Residue-level changes at the interface between a nanobody and the DNA repair protein RecO

The target is RecO, a bacterial DNA repair protein, and the site considered here poses a mixed chemical problem. Its helices present a nonpolar strip, made of Leu89, Leu92, Tyr96 and Leu243, but charged residues surround it: Lys86, Glu100, Lys103 and Glu108. Strand and loop residues such as Ser13, Ile15, Asn16 and Pro54 form a further edge. A binder must therefore bury greasy surface without stranding charges or unsatisfied polar groups. The structures and binding outcomes described below all come from computation; none has been measured in the laboratory.

The target sequence is: MSEIVKTEAIVLSKINFGDSSSIASLFTEDLGKISVIVKGARSPKSKYGRIVDPLNYLSVVLYKKESREIQLLSGADIIDHFITMKNDLSKLGFAYAVAELVKNLLAEHEVNKKVFKGIIKILSRLNSGEEKSEITFGRFFMFLLKETGYEIQIDSCAICGKDKFIDDLYYNFEKGLICGECKKTVVDNYDINLELLRYLNCLKTNESADTFSNLILRKAINFMENHLKYHMPDFKGISSLKLLNER

The binder is a nanobody, a single antibody domain that makes contact mostly through three variable loops, CDR1 to CDR3, held on a framework. Its residues are numbered sequentially along the chain shown. The starting sequence is: QVQLVESGGGLVQAGGSLRLSCAASESIDNLFLMGWFRQAPGPEREFVATIAFFRDGTYYRNSVKGRFTISRDNAKNTVYLQMNNMKPEDTAVYYCAAIKFPGSSDPDSGLYWGQGTQVTVSS

Backbone model:
């Protein structure tokens, strides 16, 4: 029997299906990642065709059956289009990067309300433009790594445990932060300096980060991307950031 | 895998016009965006123009705005770059790029590049 489910959702993608329909991929607050059919989405008279568009924040109504992988969309209302974000190519690229990370880090049907609320928060912040998009995205990336079990370990040296640093710093993607005194006991280190460490801590704690150079902003995103590549062999990087040459 | 094939490159006099085409191996309605990038002699490939299919959005590098126009033909799965009033500094290899939507089960989401087409503007 079908069940009527009402939930909030963000549209991750939409593709053509048949003569007049679309299949949309949604990340939902109550059902995790799901696929829905939007019947008649491409018809000129479509009620939902422009509502169910990528990167829209929606309230949706579904006819859900456990016997099928693609659920039936019954209703949708827009909560936010994020139109200012979508008019800026750089911000659009970061929004796509959010969708890429959600695809890679969350399983189908995995409910995670905290991550859902975090996605809405970052898209709203990108849309408002109050902070540099690189910083806003960096905060989300740190948050997502933590919530999905890939937290970056930067509080103390992974070998000796010291938490006050005066020397060169290193990072081993398996072990974590490495102080200069412990470097020789660890191979395959990523060079990290004190400025990058300070910036990563600002991202983690939501402190102001407006004083950091664009070089540090880019290094942090690249560091997090490389951390994820180490832990997820199938992750090949963030496509929209490669394309926009912002990495 | 999305395959992208550029055409329409060649030699043009300063002030002239040229139209590039990029044909995609699958429906462009299923892509997030396509665009044009160029590489002059040197290390960097620079953004020229993109089109985001889901919202009819076009975006241009400032130095080409008003001279270049990106457009699409869904029936042919093709994106065009109309280049008018061309200048010697437009000389480059022009690459088509595409990003697929990050579908929940699609292993082929990501970034795709064409092979490039040479554009040369003589004075």
């Amino acid at each position: 029997m079908s069940e009527i489910v009402k939930t909030e959702a963000i549209v991750l993608s939409k593709i053509n299906f048949g003569d007049s329909s679309s299949i949309a991929s949604l990340f939902t607050e109550d059902l995790g990642k799901i696929s829905v059919i939007v019947k008649g989405a491409r018809s000129p008279k479509s009620k939902y065709g422009r509502i169910v568009d990528p990167l829209n924040y929606l309230s949706v109504v579904l006819y859900k059956k456990e016997s099928r992988e693609i659920q039936l969309l019954s209703g949708a209302d827009i909560i936010d289009h994020f139109i200012t974000m979508k008019n800026d190519l750089s911000k659009l690229g970061f929004a796509y990067a959010v969708a890429e990370l959600v695809k890679n880090l969350l399983a189908e049907h995995e409910v995670n309300k905290k991550v859902f609320k975090g996605i809405i928060k970052i898209l709203s912040r990108l849309n408002s433009g109050e902070e540099k998009s690189e910083i806003t995205f960096g905060r989300f990336f740190m948050f997502l790594l933590k919530e999905t079990g890939y937290e970056i370990q930067i509080d103390s040296c992974a070998i000796c445990g010291k938490d006050k640093f005066i020397d060169d710093l290193y990072y081993n993607f398996e072990k974590g932060l490495i102080c200069g005194e412990c470097k020789k006991t660890v191979v395959d280190n990523y060079d990290i300096n004190l400025e990058l460490l300070r910036y990563l801590n600002c991202l983690k704690t939501n402190e102001s980060a407006d004083t950091f150079s664009n070089l540090i902003l880019r290094k942090a995103i690249n560091f997090m991307e490389n951390h994820l590549k180490y832990h997820m062999p199938d992750f090949k990087g963030i496509s929209s950031l490669k394309l926009l040459n912002e990495r | 895998q999305v395959q992208l094939v550029e055409s329409g490159g060649g030699l043009v006099q300063a002030g002239g016009s040229l139209r590039l085409s990029c044909a995609a191996s699958e429906s462009i309605d299923n892509l997030f965006l396509m665009g044009w990038f160029r590489q002059a002699p040197g290390p960097e490939r620079e953004f020229v123009a993109t089109i985001a299919f889901f919202r009819d959005g076009t975006y241009y590098r400032n130095s080409v705005k008003g001279r270049f126009t990106i457009s699409r033909d869904n029936a042919k799965n093709t994106v065009y770059l109309q280049m008018n009033n061309m200048k010697p500094e437009d000389t480059a290899v022009y690459y088509c790029a595409a990003i697929k939507f990050p579908g929940s089960s699609d292993p082929d989401s990501g970034l795709y590049w064409g092979q490039g087409t040479q554009v040369t503007v003589s004075s």

In the starting model, Phe32 of CDR1 lies against the target's Leu92 and Tyr96, and Phe54 of CDR2 covers Pro54, Lys86 and Leu92. CDR3 supplies Ile99, Phe101 and Pro102, with Leu111 near its end. Each round below alters the best design so far, which at first is this starting design.

The first round combines two mutations, Leu33Met in CDR1 and Phe101His in CDR3. The predicted effect is neutral, and the best design so far stays as it is. Leu33 has only a marginal contact with the target's Leu243, whereas Met33 rests against Leu89. His101 keeps Phe101's contacts with Ser13 and Pro54 and adds a hydrogen bond to the backbone of the target's Lys14. The new contacts bring no net predicted gain, perhaps because a polar imidazole gives up some of the nonpolar character of phenylalanine.

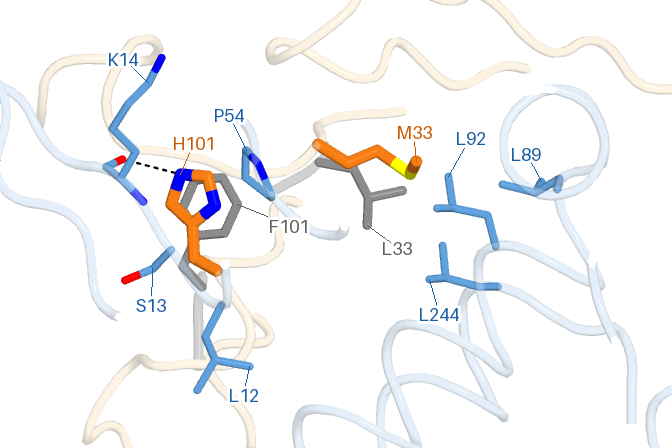
Leu33Met and Phe101His beside target residues including Ser13, Lys14, Pro54 and Leu89, with old side chains gray, new ones orange and the target's residues blue. Only one of the repeated predictions is pictured each time, with dashes for its possible hydrogen bonds; only those that persist from model to model count as bonds in the text.

The next round joins Phe54Pro in CDR2 to Ser104Gly in CDR3. The modelled interface deteriorates sharply, and neither mutation is kept. Phe54 spans the target's Pro54, Lys86 and Leu92; Pro54 of the binder reaches only Asp53 and Pro54 of the target. Gly104 also loses the hydrogen bond that Ser104 makes to Glu108. A new salt bridge between the binder's Arg55 and the target's Asp53 does not make up the difference. The smaller, non-aromatic proline probably covers too little surface, though the two mutations are not separated.

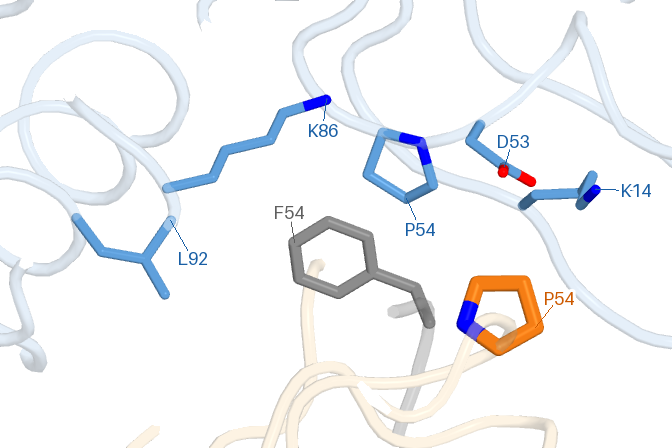
Phe54Pro beside the target's Asp53, Pro54, Lys86 and Leu92.

Position 54 changes again in the following round, this time as Phe54Tyr together with its neighbor Arg55Asn. The pair is computed to be strongly unfavorable, so Phe54 and Arg55 remain. In the best design so far, Arg55 lies along the target's Lys86 and hydrogen-bonds to Asn87, while Phe54 covers Pro54, Lys86 and Leu92. The model of the variant is too uncertain for its contacts to be read. Asparagine is shorter than arginine and may not span the same distance, but the share of each mutation is unknown.

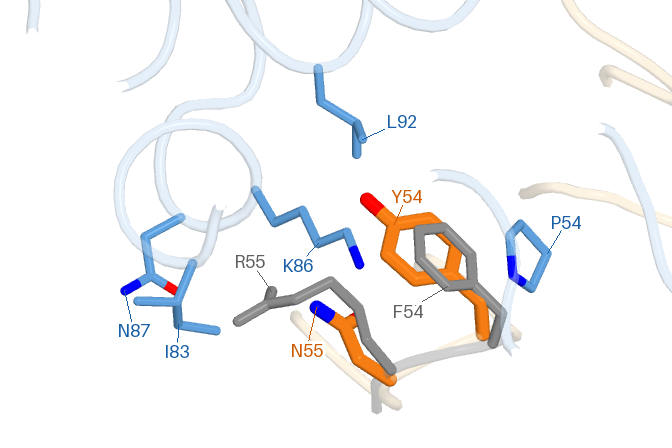
Phe54Tyr and Arg55Asn, with the variant laid onto the earlier design's pose, near the target's Pro54, Lys86, Asn87 and Leu92.

Four CDR3 mutations then arrive together: Ile99Met, Pro102Tyr, Ser104Lys and Asp106Ala. The modelled interaction becomes far weaker, and all four are dropped. Met99 keeps Ser240 but loses the target's Tyr96 and Leu243. Tyr102 retains only Lys103 of the four residues that Pro102 touches, Tyr96, Ala99, Glu100 and Lys103. The hydrogen bonds from Ser104 to Glu108 and from the backbone of Asp106 to Lys103 both disappear. One plausible contribution is electrostatic, since Lys104 puts a positive charge in a region that already holds the target's Lys103.

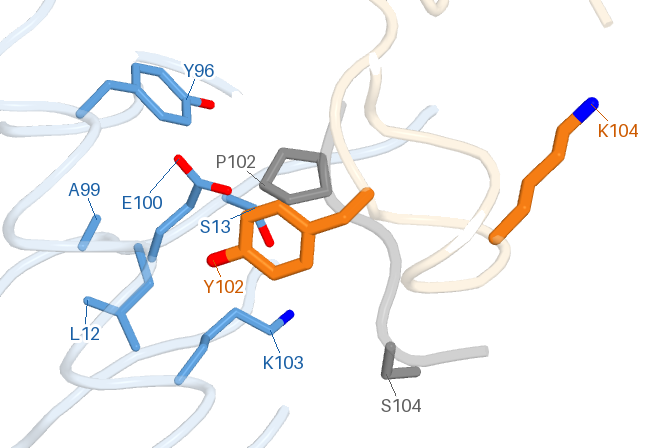
Pro102Tyr and Ser104Lys, with the old binder laid onto the new pose, near the target's Tyr96, Ala99, Glu100 and Lys103.

A single mutation follows, Ile99Leu, in CDR3. The modelled interface improves, and Leu99 is carried forward. Ile99 touches the target's Tyr96, Ser240 and Leu243; Leu99 holds all three and extends to Ser239. The two side chains have the same size and are both nonpolar, so the likely difference is shape, with leucine's branch lying farther from the backbone. Because nothing else changes, the gain belongs to this substitution.

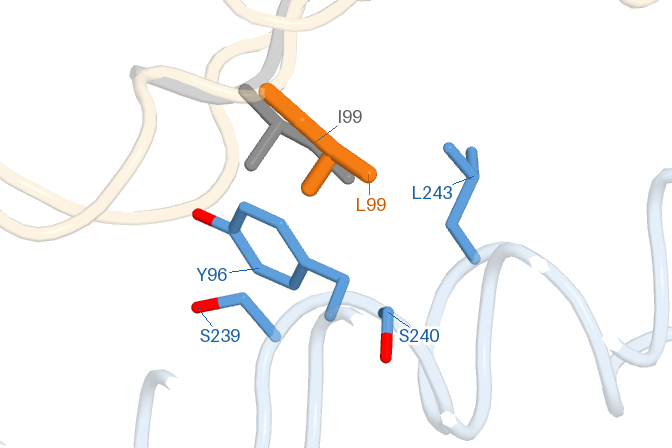
Ile99Leu beside the target's Tyr96, Ser239, Ser240 and Leu243.

The next set is Phe32Ser and Leu33Phe in CDR1 with Lys100Gly and Phe101Met in CDR3. By the score it is far inferior, and the best design so far is unchanged. Phe33 gains broad contact with the target's Leu89, Leu92, Tyr96 and Leu244, but Ser32 keeps only Tyr96, where Phe32 also meets Leu55 and Leu92. Gly100 loses the backbone hydrogen bond to Tyr96, and Met101 trades Pro54 for Ile15. Serine is small and polar, a poor substitute for a ring on a nonpolar patch, which may explain part of the loss.

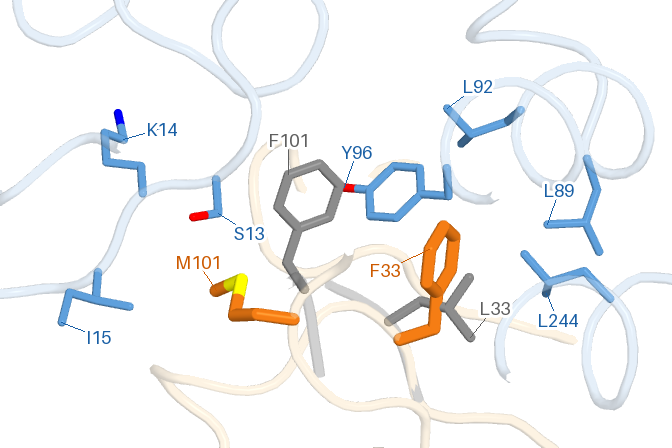
Leu33Phe and Phe101Met near target residues including Ser13, Ile15, Leu89, Leu92 and Tyr96.

Ala52Ser in CDR2 is then paired with Leu111Tyr in CDR3. The predicted effect is strongly negative, and both positions revert. Ala52 sits close to the target's Leu92 with only slight contact, while Leu111 lies against Ser239, Lys242 and Leu243. No reliable arrangement emerges for the variant, so the model does not show what replaces these contacts. Tyrosine is bulkier and more polar than leucine and may be hard to accommodate here, but the pairing leaves this open.

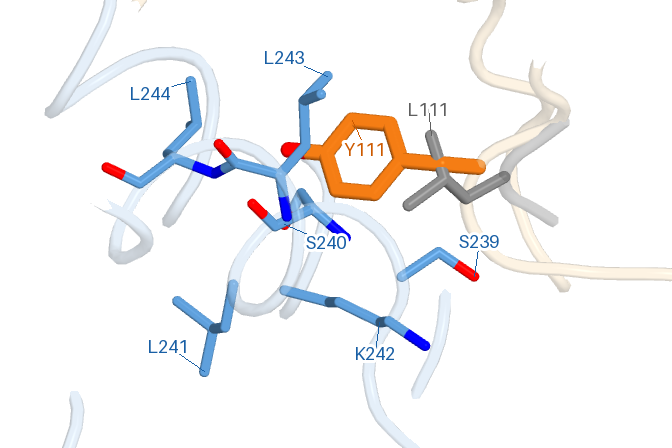
Leu111Tyr, with the variant laid onto the earlier design's pose, near the target's Ser239, Lys242 and Leu243.

Another CDR3 combination brings Leu99Glu, Asp106Ser, Ser109Thr and Leu111Ile. The modelled interface worsens greatly, and none of the four is retained. In the best design so far, Leu99 meets Tyr96, Ser239, Ser240 and Leu243 of the target, Leu111 shares the last of these, and Asp106, through its backbone, and Ser109 each hydrogen-bond to Lys103. The variant again yields no dependable pose. A negative charge in place of Leu99 is the most obvious liability, since burying it against nonpolar neighbors is costly, yet the other three mutations cannot be cleared.

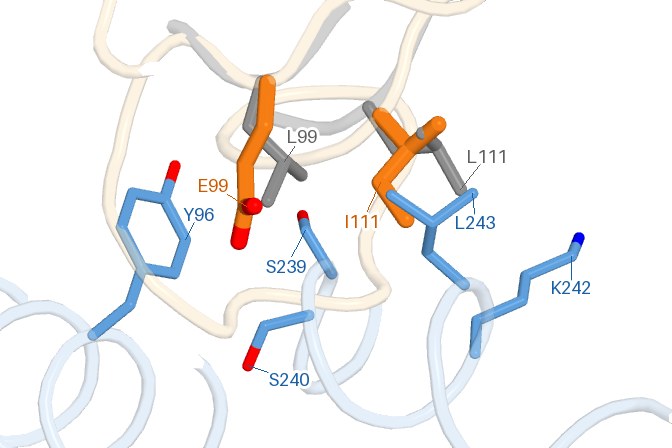
Leu99Glu and Leu111Ile, with the variant laid onto the earlier design's pose, near the target's Tyr96, Ser239, Ser240 and Leu243.

Phe32Asp, in CDR1, is tested alone. This mutation is computed to be highly unfavorable, and Phe32 stays. Asp32 still touches the target's Tyr96 but loses Leu55 and Leu92. The damage spreads into CDR3, where Leu99 leaves Ser239, the backbone of Lys100 loses its hydrogen bond to Tyr96, and Phe101 leaves Pro54. The simplest inference is that a charged carboxylate is ill suited to a site lined by leucines.

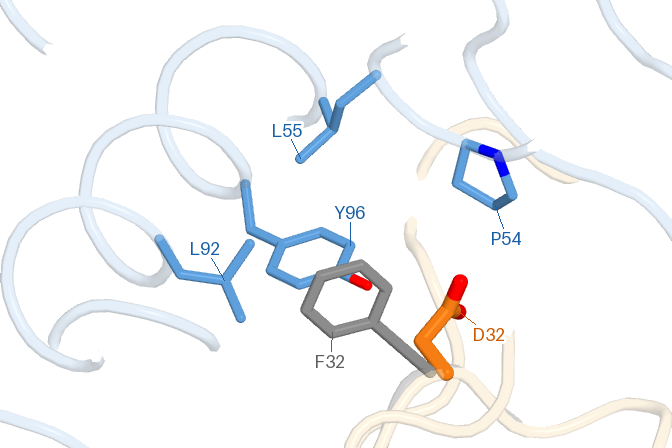
Phe32Asp beside the target's Pro54, Leu55, Leu92 and Tyr96.

Thr50Ile in CDR2 comes next, together with Leu99Met in CDR3. The modelled interaction is essentially unchanged in strength, and the best design so far keeps Thr50 and Leu99. Ile50 settles against the target's Leu89, which Thr50 scarcely meets. Met99 retains Tyr96, Ser240 and Leu243 but gives up Ser239, and Phe32 loses Leu55. The nonpolar gain at position 50 may be offset by these losses, although the contacts alone cannot prove such a balance.

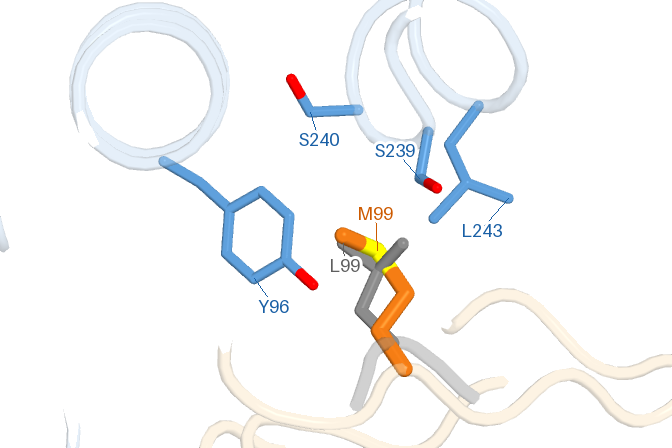
Leu99Met beside the target's Tyr96, Ser239, Ser240 and Leu243.

Four more CDR3 mutations are then introduced at once: Phe101Pro, Pro102Val, Gly103Met and Leu111Val. The variant is superior by the score, and all four are carried forward. Pro101 exchanges the target's Ser13 and Pro54 for Ile15. Val102 keeps Tyr96, Ala99 and Glu100 and also meets Lys103. Met103 reaches Ile15, and Val111 holds Ser239 and Leu243 while losing Lys242. Some contacts vanish elsewhere, including that of Phe32 with Leu55. Methionine gives position 103 a nonpolar side chain that glycine lacks, a likely help, but the gain belongs to the group.

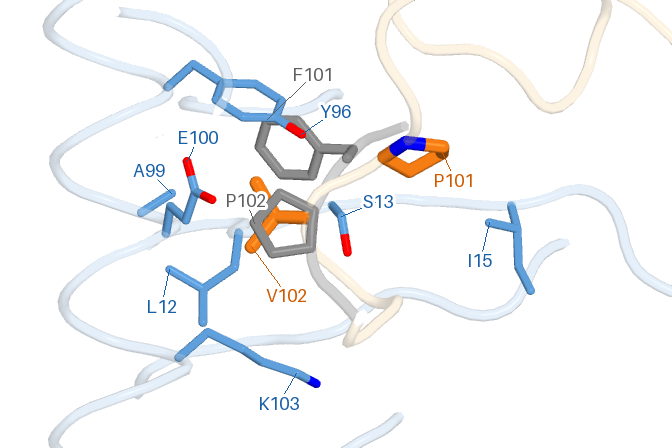
Phe101Pro and Pro102Val near target residues including Ser13, Ile15, Tyr96, Ala99 and Lys103.

Ala52Val in CDR2 is next combined with Lys100Pro in CDR3. The modelled interface improves again, and both mutations enter the best design so far. Val52 now lies against the target's Leu92, which Ala52 hardly reaches, and Pro100 preserves the backbone hydrogen bond to Tyr96. The backbone of Val102 gains a hydrogen bond to Lys103, while Phe54 gives up Leu92. Valine's larger nonpolar surface probably suits a leucine neighbor, but the contribution of Pro100 is not isolated.

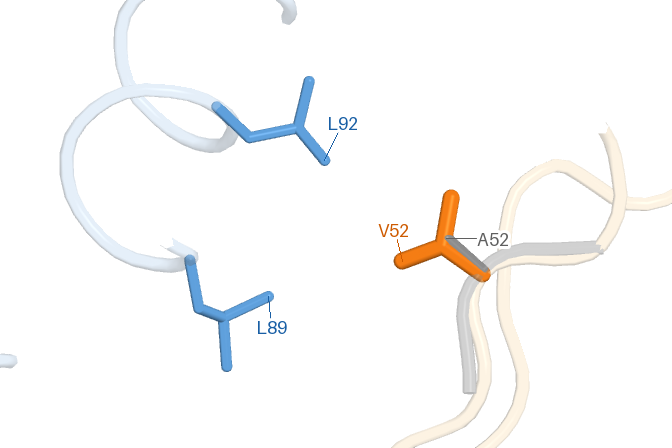
Ala52Val beside the target's Leu89 and Leu92.

Position 32 is revisited with Phe32Met alone. The predicted effect is severely negative, and the phenylalanine remains. Met32 keeps the target's Tyr96 and gains Pro54, but loses Leu92. In CDR3, the backbone hydrogen bond from Val102 to Lys103 disappears, and Met103 leaves Leu12 and Lys103. Since methionine is itself nonpolar, greasiness alone seems insufficient here; the flat aromatic ring appears to matter.

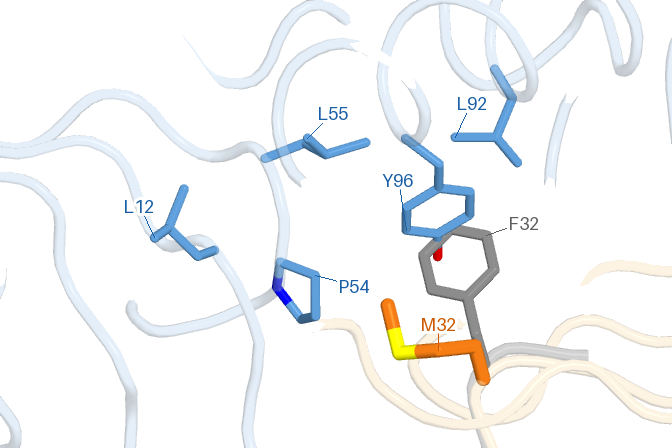
Phe32Met beside target residues including Pro54, Leu55, Leu92 and Tyr96.

The round that follows combines Asn30Met in CDR1 with Pro101Tyr, Val102Trp and Ser104Val in CDR3. The modelled interaction is much weaker, and none of these mutations is adopted. Asn30 touches the target's Ile15 and hydrogen-bonds to the backbone of Asn16, an interaction that methionine's side chain cannot replace. Pro101 meets Ile15, Val102 lies among Tyr96, Ala99 and Lys103, and the backbone of Ser104 bonds to Lys103. The variant's pose is too uncertain to show what becomes of them, or which mutation weighs most.

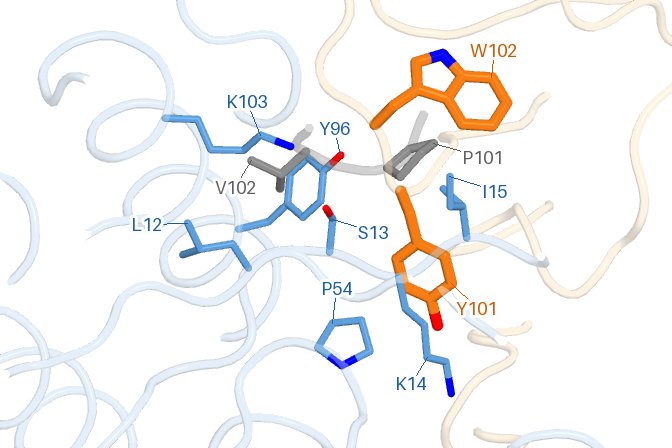
Pro101Tyr and Val102Trp near target residues including Ser13, Ile15, Tyr96 and Lys103.

The series ends here, and the overall best is the design that gained Val52 and Pro100. It carries Val52, Leu99, Pro100, Pro101, Val102, Met103 and Val111, and is predicted to be far superior to the starting design. Its sequence is: QVQLVESGGGLVQAGGSLRLSCAASESIDNLFLMGWFRQAPGPEREFVATIVFFRDGTYYRNSVKGRFTISRDNAKNTVYLQMNNMKPEDTAVYYCAALPPVMSSDPDSGVYWGQGTQVTVSS

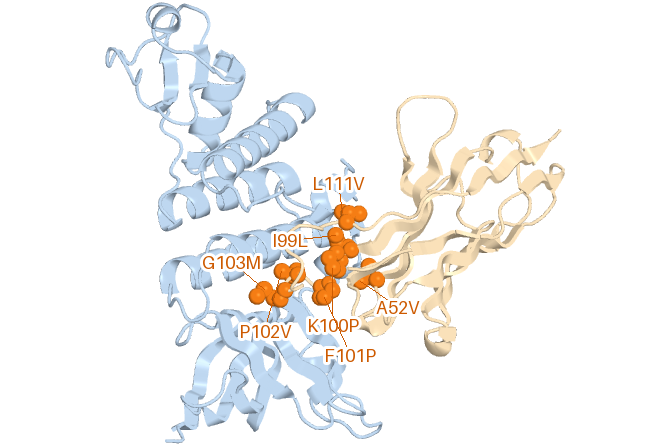
The whole final complex, with the target pale blue, the binder pale orange, and the side chains that differ from the start shown as orange spheres.

Taken together, the predictions favor a binder that meets RecO's nonpolar strip with closely matched nonpolar side chains and keeps polar groups for the edges. Position 32 gives the clearest lesson: phenylalanine is favored against Leu92 and Tyr96, and aspartate and methionine each fail there on their own. Position 99 favors leucine over isoleucine; methionine brings no gain in company, and a charge there looks risky. Phenylalanine at 54 and arginine at 55 also appear worth keeping, although their replacements were never tested singly.

Elsewhere the evidence comes from combinations and is weaker. Compact nonpolar residues are favored at 52, 102 and 111, as valine in each case, whereas the sets that place tyrosine or tryptophan at 102, or tyrosine at 111, fare badly. Methionine at 103 and proline at 100 and 101 belong to improved sets. Asn30 and Ser104 offer hydrogen bonds at the rim, and every set that replaces either one is much worse. The predictions thus advise against charge or small polar groups facing the leucines, against bulky aromatics at 102, and against giving up the edge hydrogen bonds. Whether any of these designs binds RecO remains unknown.